# Designing a nanobody against a YwqK family antitoxin

The target was a YwqK family toxin-antitoxin system antitoxin from Opitutae, possibly a single domain of the protein.

Target sequence: MLGFVSLLALMGCGSDEPEEAKPVSTDPALNPVVTSEPIPVAPDLTYIPGSDRDASEIMRDFGQPLSTLPVMDSNQSVLGPDGKVYSPGDEGALFTGKLRELYPDGRPAFESSYLEGVPHGNQLRWHESGHLALESLFEDGRLVGMKTRWWPDGRKREEEYWSDGRFRGRRLWDSDGRLTREELVNF

Starting nanobody: QVQLQESGGGLVQPGGSLRLSCAASGSSISSYSMGWYRQDPGKGRELVALITSNGSTLYAGSVKGRFTISRDNAKNTVYLEMSSLKPEDTAVYYCNAQLFSGLRGYIQFWGQGTQVTVSS

Structure prediction before any mutation:
């Protein structure tokens, strides 16, 4: 049985993972209202913190169509002591290409682009339902742009906003599509 | 979940040979990438050799041609055959098991290490 491992340290995900300096306690005596009515001010669902480059610009750094790059099953990849991903073999080169993982029935479960051993471009994960579960964008190992999570039925669950590896805010929705949390970091 | 126990370390003269073993328990290693790392006092661990579940290998340049990693999944064991040993190979050698999952990231297990000393 595989243990739980946090992804935040493994892929050079931004050094600015949200610092929950004091996470909200689940103790009822310390936080008696767990779910309150929505924020009365309508959220600005069109706000997206800018990234320096969009996905198509970042993907041009590969210098060739991604479809022409090697695809490696994620269980054959190697994390080096430098925190970078290698393709094993005679030369042991830093991996440039796509890591993938499939569900047992052959449908995609995970895909991530790497440039010289670090996440670069899109990272995708799917629910067993076939709906997208997660989409992230990396530039040179740092989260940028928008990181989106969806419920298994394809409804939005969370948007996180990132710039140069720094967390800029998030929105959370419940499975009925109601906004339940909004946290925007003042620049 | 996976527990790793190294053996086979010791003192050897330059030019000599040693065989390190890493016995795993708790789970099969058949789906893991297995590796040997070494560490000098006051420094970080460095990769020595690694073998994937499919048998692909990776060696540090300083040991290529002198060291051979192998695995025996039936015995749940990984080996490092070391030959032409040099004083600079002196270190604590650690066994490592890695598995990557897109849902969980990299999952690693480490042994406690075995000392290899190469000196006259």
């Amino acid at each position: 049985m595989l243990g739980f491992v946090s992804l935040l340290a493994l892929m050079g995900c931004g050094s600015d993972e949200p610092e929950e300096a004091k996470p909200v306690s689940t103790d009822p005596a310390l936080n008696p209202v767990v779910t309150s009515e929505p924020i009365p001010v309508a959220p600005d669902l069109t706000y997206i913190p800018g990234s320096d480059r969009d996905a198509s610009e970042i993907m041009r750094d590969f210098g060739q169509p991604l479809s022409t790059l090697p695809v490696m099953d994620s269980n054959q990849s190697v994390l080096g002591p430098d925190g970078k991903v290698y393709s094993p073999g005679d030369e042991g080169a830093l991996f440039t290409g796509k890591l993938r993982e499939l569900y047992p029935d052959g449908r995609p479960a995970f895909e991530s682009s790497y440039l010289e051993g670090v996440p670069h471009g899109n990272q995708l994960r799917w629910h067993e339902s076939g709906h997208l579960a997660l989409e992230s964008l990396f530039e040179d190992g740092r989260l940028v742009g928008m990181k989106t999570r969806w419920w298994p039925d394809g409804r939005k669950r969370e948007e996180e906003y990132w710039s140069d590896g720094r967390f800029r805010g998030r929105r959370l929705w419940d499975s009925d599509g109601r906004l339940t949390r909004e946290e925007l970091v003042n620049f | 979940q996976v527990q790793l126990q190294e053996s086979g370390g010791g003192l050897v003269q330059p030019g000599g040979s040693l065989r390190l073993s890493c016995a795993a328990s708790g789970s099969s290693i058949s789906s893991y990438s297995m590796g040997w790392y070494r560490q000098d006092p006051g420094k970080g661990r460095e990769l020595v050799a690694l073998i994937t579940s499919n048998g692909s290998t990776l060696y540090a340049g300083s040991v290529k041609g002198r060291f051979t990693i192998s695995r025996d999944n039936a015995k749940n064991t990984v080996y490092l055959e070391m030959s032409s040993l040099k004083p600079e190979d002196t270190a604590v050698y650690y066994c490592n098991a890695q598995l990557f999952s897109g849902l969980r990231g990299y999952i690693q297990f480490w042994g406690q290490g075995t000392q290899v000393t190469v000196s006259s």

Numbering runs sequentially along each chain, without an antibody numbering scheme. Binding was never measured: every structure and outcome here came from a prediction model.

The site centered on target Ser74 to Pro81, a stretch of helix, strand and loop, with target Val85, Pro88, Glu101 and Phe110 nearby. The nanobody's CDR2 lay against target Gln76, Val78 and Pro88, its framework covered target Pro81, and its CDR3 reached from target Leu79 to Phe110. All edits were to the nanobody, and each design was built from and compared with the best design so far.

## 1. Gly102→Asn and Tyr106→Trp

These CDR3 edits were strongly disfavored by the calculation. The backbone of Gly102 had hydrogen-bonded to target Glu101, while Tyr106 had hydrogen-bonded to target Ser77 and rested against target Leu79 and Val85. Both side chains grew, and the tyrosine hydroxyl was lost. The model could not place the edited nanobody reliably, so its contacts offered no explanation.

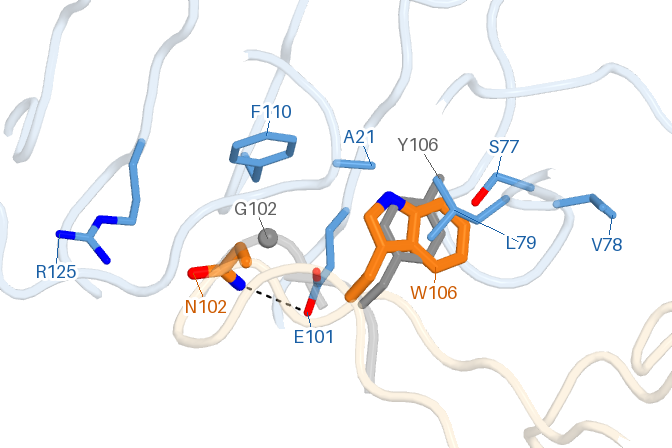
Gly102→Asn and Tyr106→Trp near target Ser77, Leu79, Glu101 and Phe110, with old side chains gray, new ones orange and target residues blue. Throughout, dashed lines are the polar contacts of just the one model drawn; some don't hold up in repeat predictions, and the text doesn't count them.

## 2. Phe100→Leu and Arg104→Pro

This design ranked far worse. In CDR3, Phe100 had lain against target Ser74 and Phe110, whereas Arg104 had only grazed target Leu7 and Leu10. No dependable complex emerged. Losing an aromatic ring or constraining the loop with proline could have been responsible.

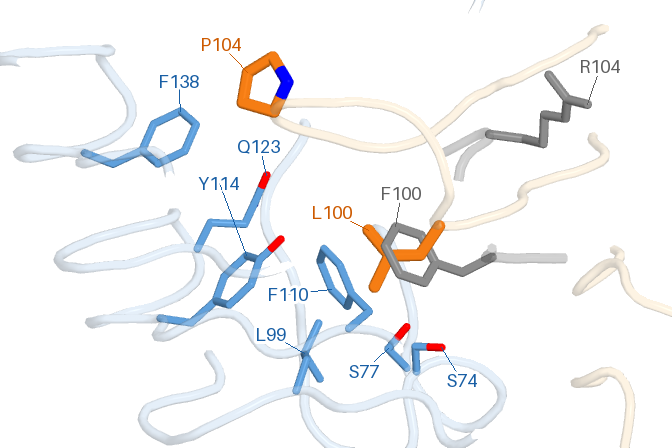
Phe100→Leu and Arg104→Pro with target Ser74, Leu99 and Phe110.

## 3. Ser101→Ala and Ile107→Tyr

The pair was predicted to be very damaging, and the binding position became uncertain. Ser101 had only brushed target Glu101, and Ile107 had made no lasting contact, so the interface did not explain the result. These residues may have helped to shape CDR3.

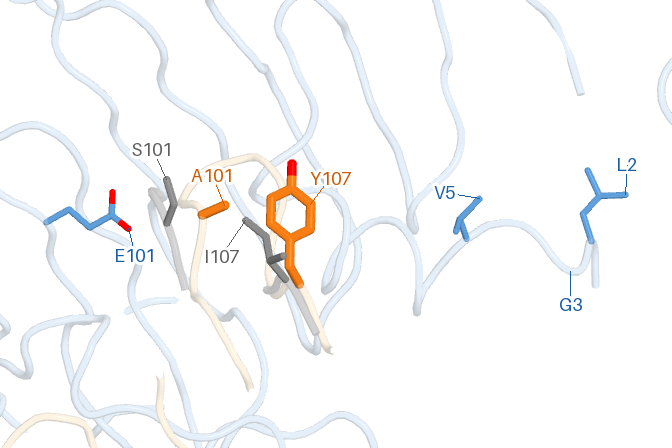
Ser101→Ala and Ile107→Tyr with target Leu2, Val5 and Glu101.

## 4. Tyr32→Asn and Gln98→Phe

Predicted binding was much weaker, with no trustworthy placement. Tyr32 in CDR1 had no stable target contact, but Gln98 in CDR3 had hydrogen-bonded to the backbone of target Leu79. A phenylalanine side chain cannot form such a bond, a plausible cost, although the CDR1 edit may also have mattered.

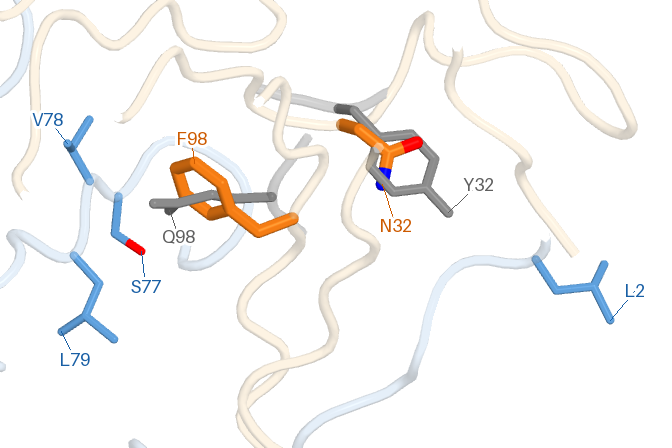
Tyr32→Asn and Gln98→Phe with target Ser77, Val78 and Leu79.

## 5. Leu58→Phe and Tyr106→Trp

This combination ranked worse. In CDR2, Leu58 had touched target Pro88 and Gly92, whereas phenylalanine met target Val78 instead. Trp106 covered target Ser77, Val78, Leu79 and Val85 but lacked the hydrogen bond to Ser77. The added nonpolar contact apparently did not make up for what was lost.

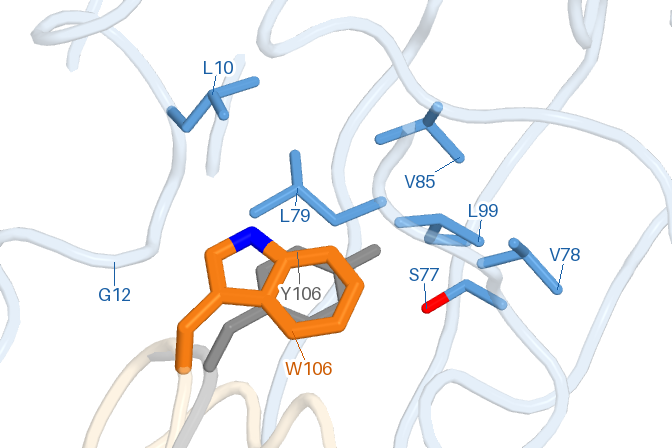
Tyr106→Trp with target Ser77, Val78, Leu79 and Val85.

## 6. Gly102→His and Tyr106→Ile

These edits were expected to hurt. His102 kept the backbone bond to target Glu101 and reached target Phe110, but the nanobody shifted, its Phe100 left that same ring, and its Leu103 met target Tyr103. Ile106 retained only the contact with target Leu79, suggesting that it was too small to replace an aromatic side chain.

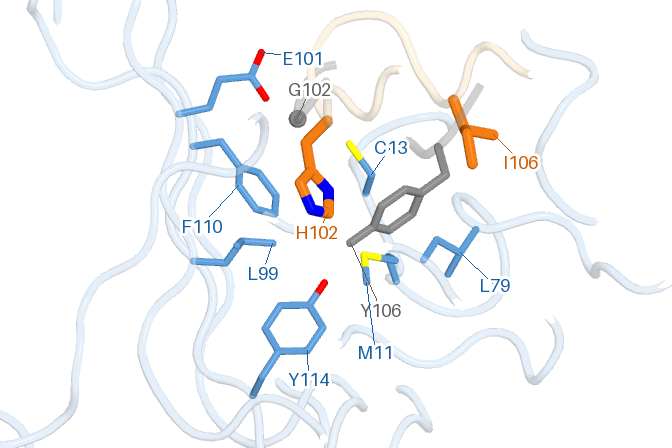
Gly102→His and Tyr106→Ile with target Leu79, Glu101 and Phe110.

## 7. Asn54→Pro and Arg104→Ile

This design was favored by the calculation and became the best design so far, carrying both edits forward. In CDR2, Pro54 gave up asparagine's hydrogen bond to target Gln76 but nestled against target Asn75 and Gln76. Nanobody Ser53 also lost its bond to that glutamine, while Ser56 gained one. Ile104 only skimmed target Leu10. Proline may have steadied the CDR2 turn, though its share of the gain could not be separated.

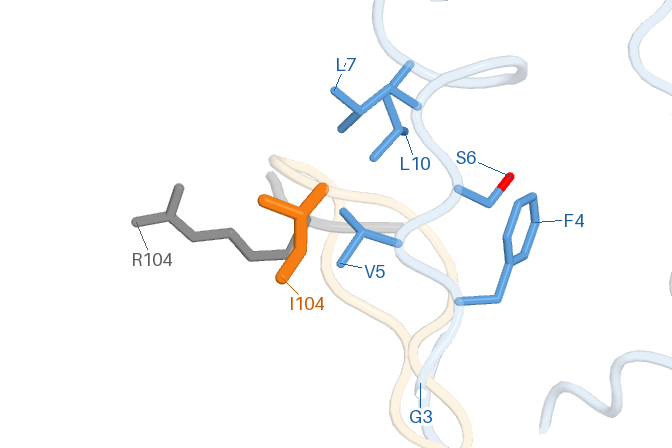
Arg104→Ile with target Phe4, Leu7 and Leu10.

## 8. Gly102→Asn and Tyr106→Trp

This time the pair was predicted to be tolerated, ranking about level, and it was not kept. In a shifted complex, Asn102 hydrogen-bonded to target Glu101 and touched target Phe110. Trp106 again traded the bond to target Ser77 for broader coverage. The contrast with design 1 showed how much an outcome could depend on the rest of the nanobody.

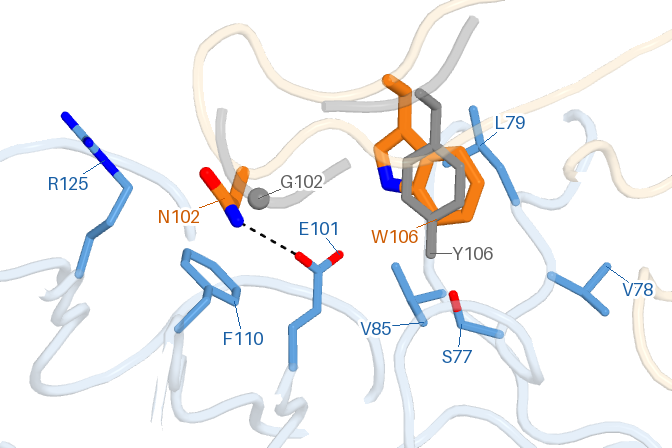
Gly102→Asn and Tyr106→Trp with target Ser77, Val85, Glu101 and Phe110.

## 9. Tyr106→Trp and Phe109→Ile

Predicted binding was weaker. Trp106 lay across target Ser77, Val78, Leu79 and Val85, once more without the hydrogen bond, and nanobody Thr52 lost contact with target Pro88. Position 109 in CDR3 had no persistent target contact with either side chain, so any effect there was probably indirect.

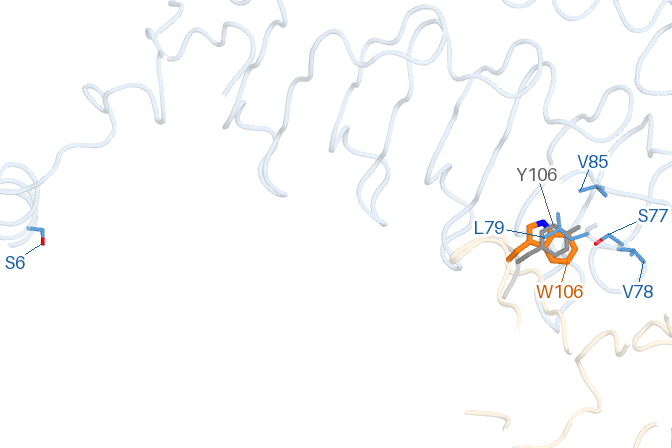
Tyr106→Trp with target Ser77, Val78, Leu79 and Val85.

## 10. Ser56→Thr and Asn96→Leu

These edits were predicted to be advantageous, and both entered the best design so far. Like serine, Thr56 in CDR2 hydrogen-bonded to target Gln76 and touched target Pro88. Position 96, at the base of CDR3, made no steady contact before or after. The nanobody shifted, perhaps through changes in its internal packing, but the edited residues' contacts did not explain the gain.

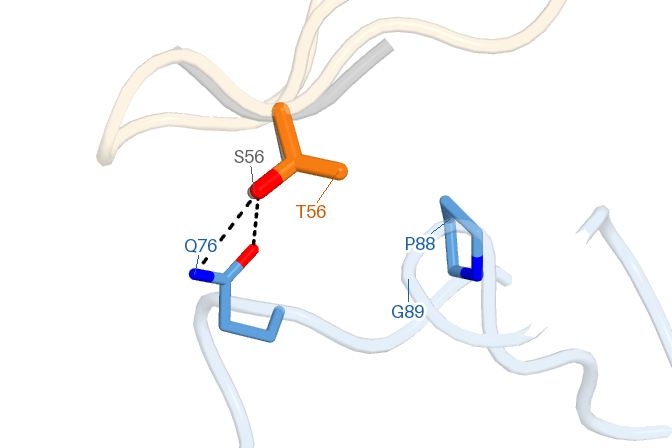
Ser56→Thr with target Gln76, Pro88 and Gly89.

## 11. Phe100→Leu and Ile104→Tyr

The calculation strongly disfavored this design. Phe100 had spanned target Ser74, Leu99 and Phe110, of which leucine reached only Leu99. Tyr104 lost isoleucine's faint contact with target Ala9 and Cys13. As the nanobody moved, its Leu58 left target Pro88 and its Tyr106 left target Ser77. Together with design 2, this suggested a need for the ring at position 100, although position 104 changed both times.

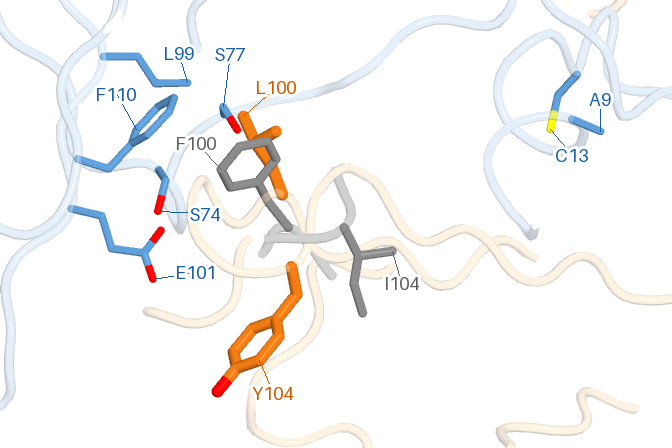
Phe100→Leu and Ile104→Tyr with target Ser74, Leu99 and Phe110.

## 12. Gln98→Thr and Tyr106→Trp

This design ranked better and became the best design so far, with both edits retained. The shorter Thr98 lost side-chain packing against target Leu79 but kept the bond to its backbone and the contact with target Val78. Trp106 gave up tyrosine's bonds to target Ser6 and Ser77 and its contacts with target Leu8 and Val78. It stayed against target Ser77, Leu79 and Val85, reached target Leu99 and hydrogen-bonded to target Tyr114.

The nanobody also resettled. Its Ser33 bonded to the backbone of target Ser77, and its Gln108 touched target Leu79 and bonded to the backbone of target Gly80. Threonine may have made room for the indole to find a polar partner, which it had not done alongside Gln98.

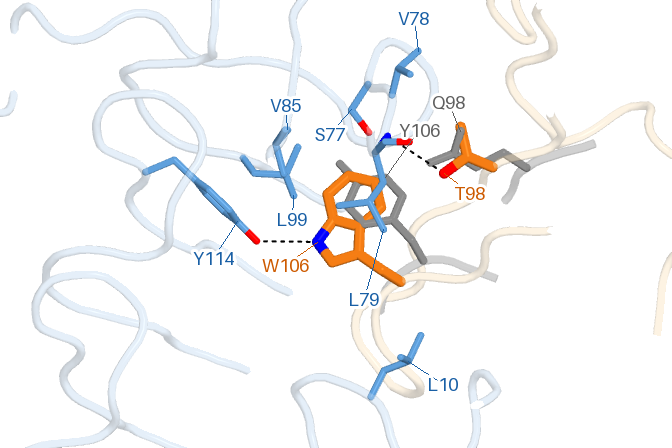
Gln98→Thr and Tyr106→Trp with target Val78, Leu79, Leu99 and Tyr114.

## 13. Gly102→Asn and Phe109→Ile

The calculation was essentially neutral on this pair, which was not carried forward. Asn102 exchanged glycine's backbone bond to target Glu101 for contacts with target Phe110 and Arg125, while nanobody Leu103 lost Arg125 as the complex shifted. Position 109 still had no stable partner. Gains and losses seemed to cancel.

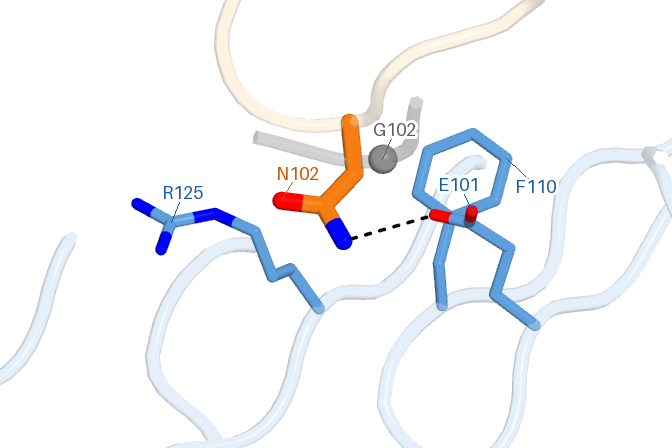
Gly102→Asn with target Glu101, Phe110 and Arg125.

## 14. Ser33→Gly and Trp106→Tyr

These edits were expected to hurt greatly. Glycine in CDR1 lost serine's bond to the backbone of target Ser77. Tyr106 regained its own bond to Ser77 and its contact with target Val78, but gave up target Leu99 and Tyr114. The nanobody moved, with Thr98 losing target Val78 and Leu79, and Gln108 losing target Gly80. The contacts seen in design 12 thus appeared to depend on one another.

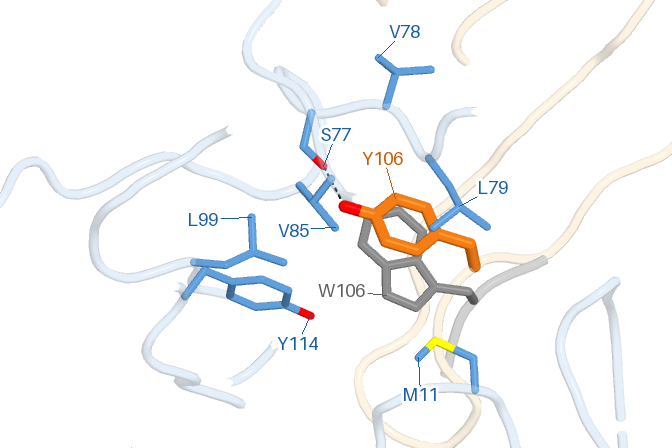
Trp106→Tyr with target Ser77, Leu79, Leu99 and Tyr114.

## 15. Ser53→Phe and Ile107→Leu

This design ranked far worse, and the model found no convincing arrangement. Ser53 in CDR2 had been at the fringe of target Asn75, and Ile107 had no regular partner. The bulky ring may have crowded the target helix, but position 107 had also changed in design 3, so an effect on CDR3 shape was possible too.

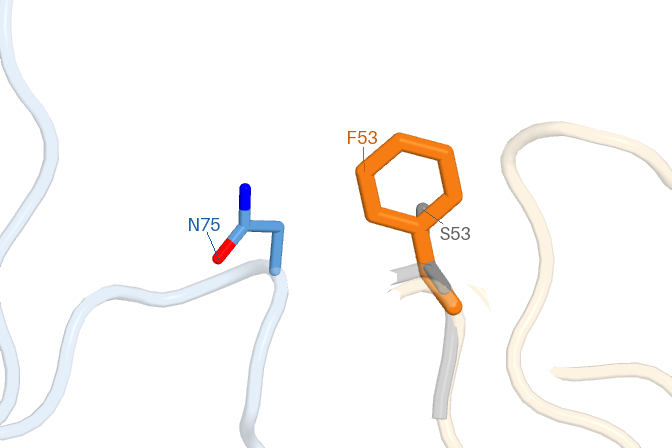
Ser53→Phe beside target Asn75.

## 16. Leu50→Phe and Thr52→Glu

These CDR2 edits were predicted to be severely damaging, leaving the complex poorly defined. Leu50 had fitted against target Val78 and Pro88, while Thr52 had hydrogen-bonded to target Gln76 and touched target Pro88. A larger ring and a longer, charged side chain probably suited this close-fitting patch poorly, though neither was tried alone.

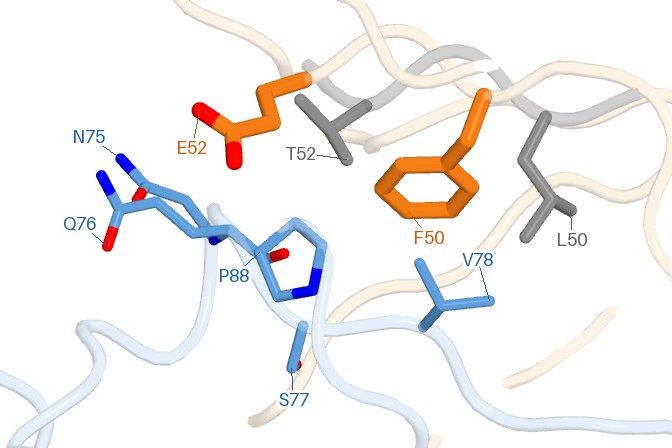
Leu50→Phe and Thr52→Glu with target Gln76, Val78 and Pro88.

## The resulting nanobody

Design 12 was the best overall. It ranked far better than the start and had a confidently predicted interface. It carried Asn54→Pro, Ser56→Thr, Asn96→Leu, Gln98→Thr, Arg104→Ile and Tyr106→Trp.

Final nanobody: QVQLQESGGGLVQPGGSLRLSCAASGSSISSYSMGWYRQDPGKGRELVALITSPGTTLYAGSVKGRFTISRDNAKNTVYLEMSSLKPEDTAVYYCLATLFSGLIGWIQFWGQGTQVTVSS

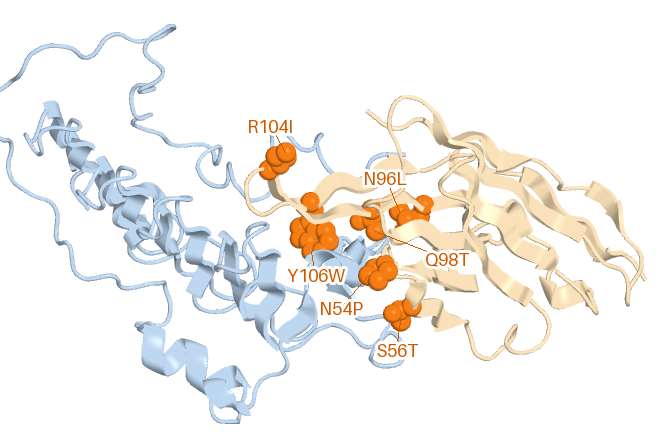
The whole final complex, with the target pale blue, the nanobody pale orange and side chains that differ from the start as orange spheres.

## What this target wants from a binder

The predictions favored a compact CDR2. Small hydroxyl side chains, Thr52 and Thr56, bonded to target Gln76, and Pro54 rested against the target helix. Aliphatic Leu50 and Leu58 covered target Pro88, while framework Tyr37, Arg45 and Trp110 gathered around target Pro81.

The backbone from target Ser77 to Gly80 was best served by polar partners, namely nanobody Ser33, Thr98 and Gln108. Large aromatics were favored beside it, with Phe100 against target Leu99 and Phe110, and Trp106 spanning target Leu79, Val85 and Leu99 while bonding to target Tyr114. That tryptophan was part of an improvement only when paired with Thr98. Gly102 sufficed for reaching target Glu101, and larger residues there brought no evident gain.

The predictions argued against added bulk at nanobody positions 50, 53 and 58, a long charged residue at 52, loss of the polar side chain at 33 or 98, and aliphatic replacements at 100 or 106. They also suggested caution with Ile107, despite its lack of target contacts. Because every edit came in a pair, these preferences remained inferences, best supported in the combinations in which they were modelled.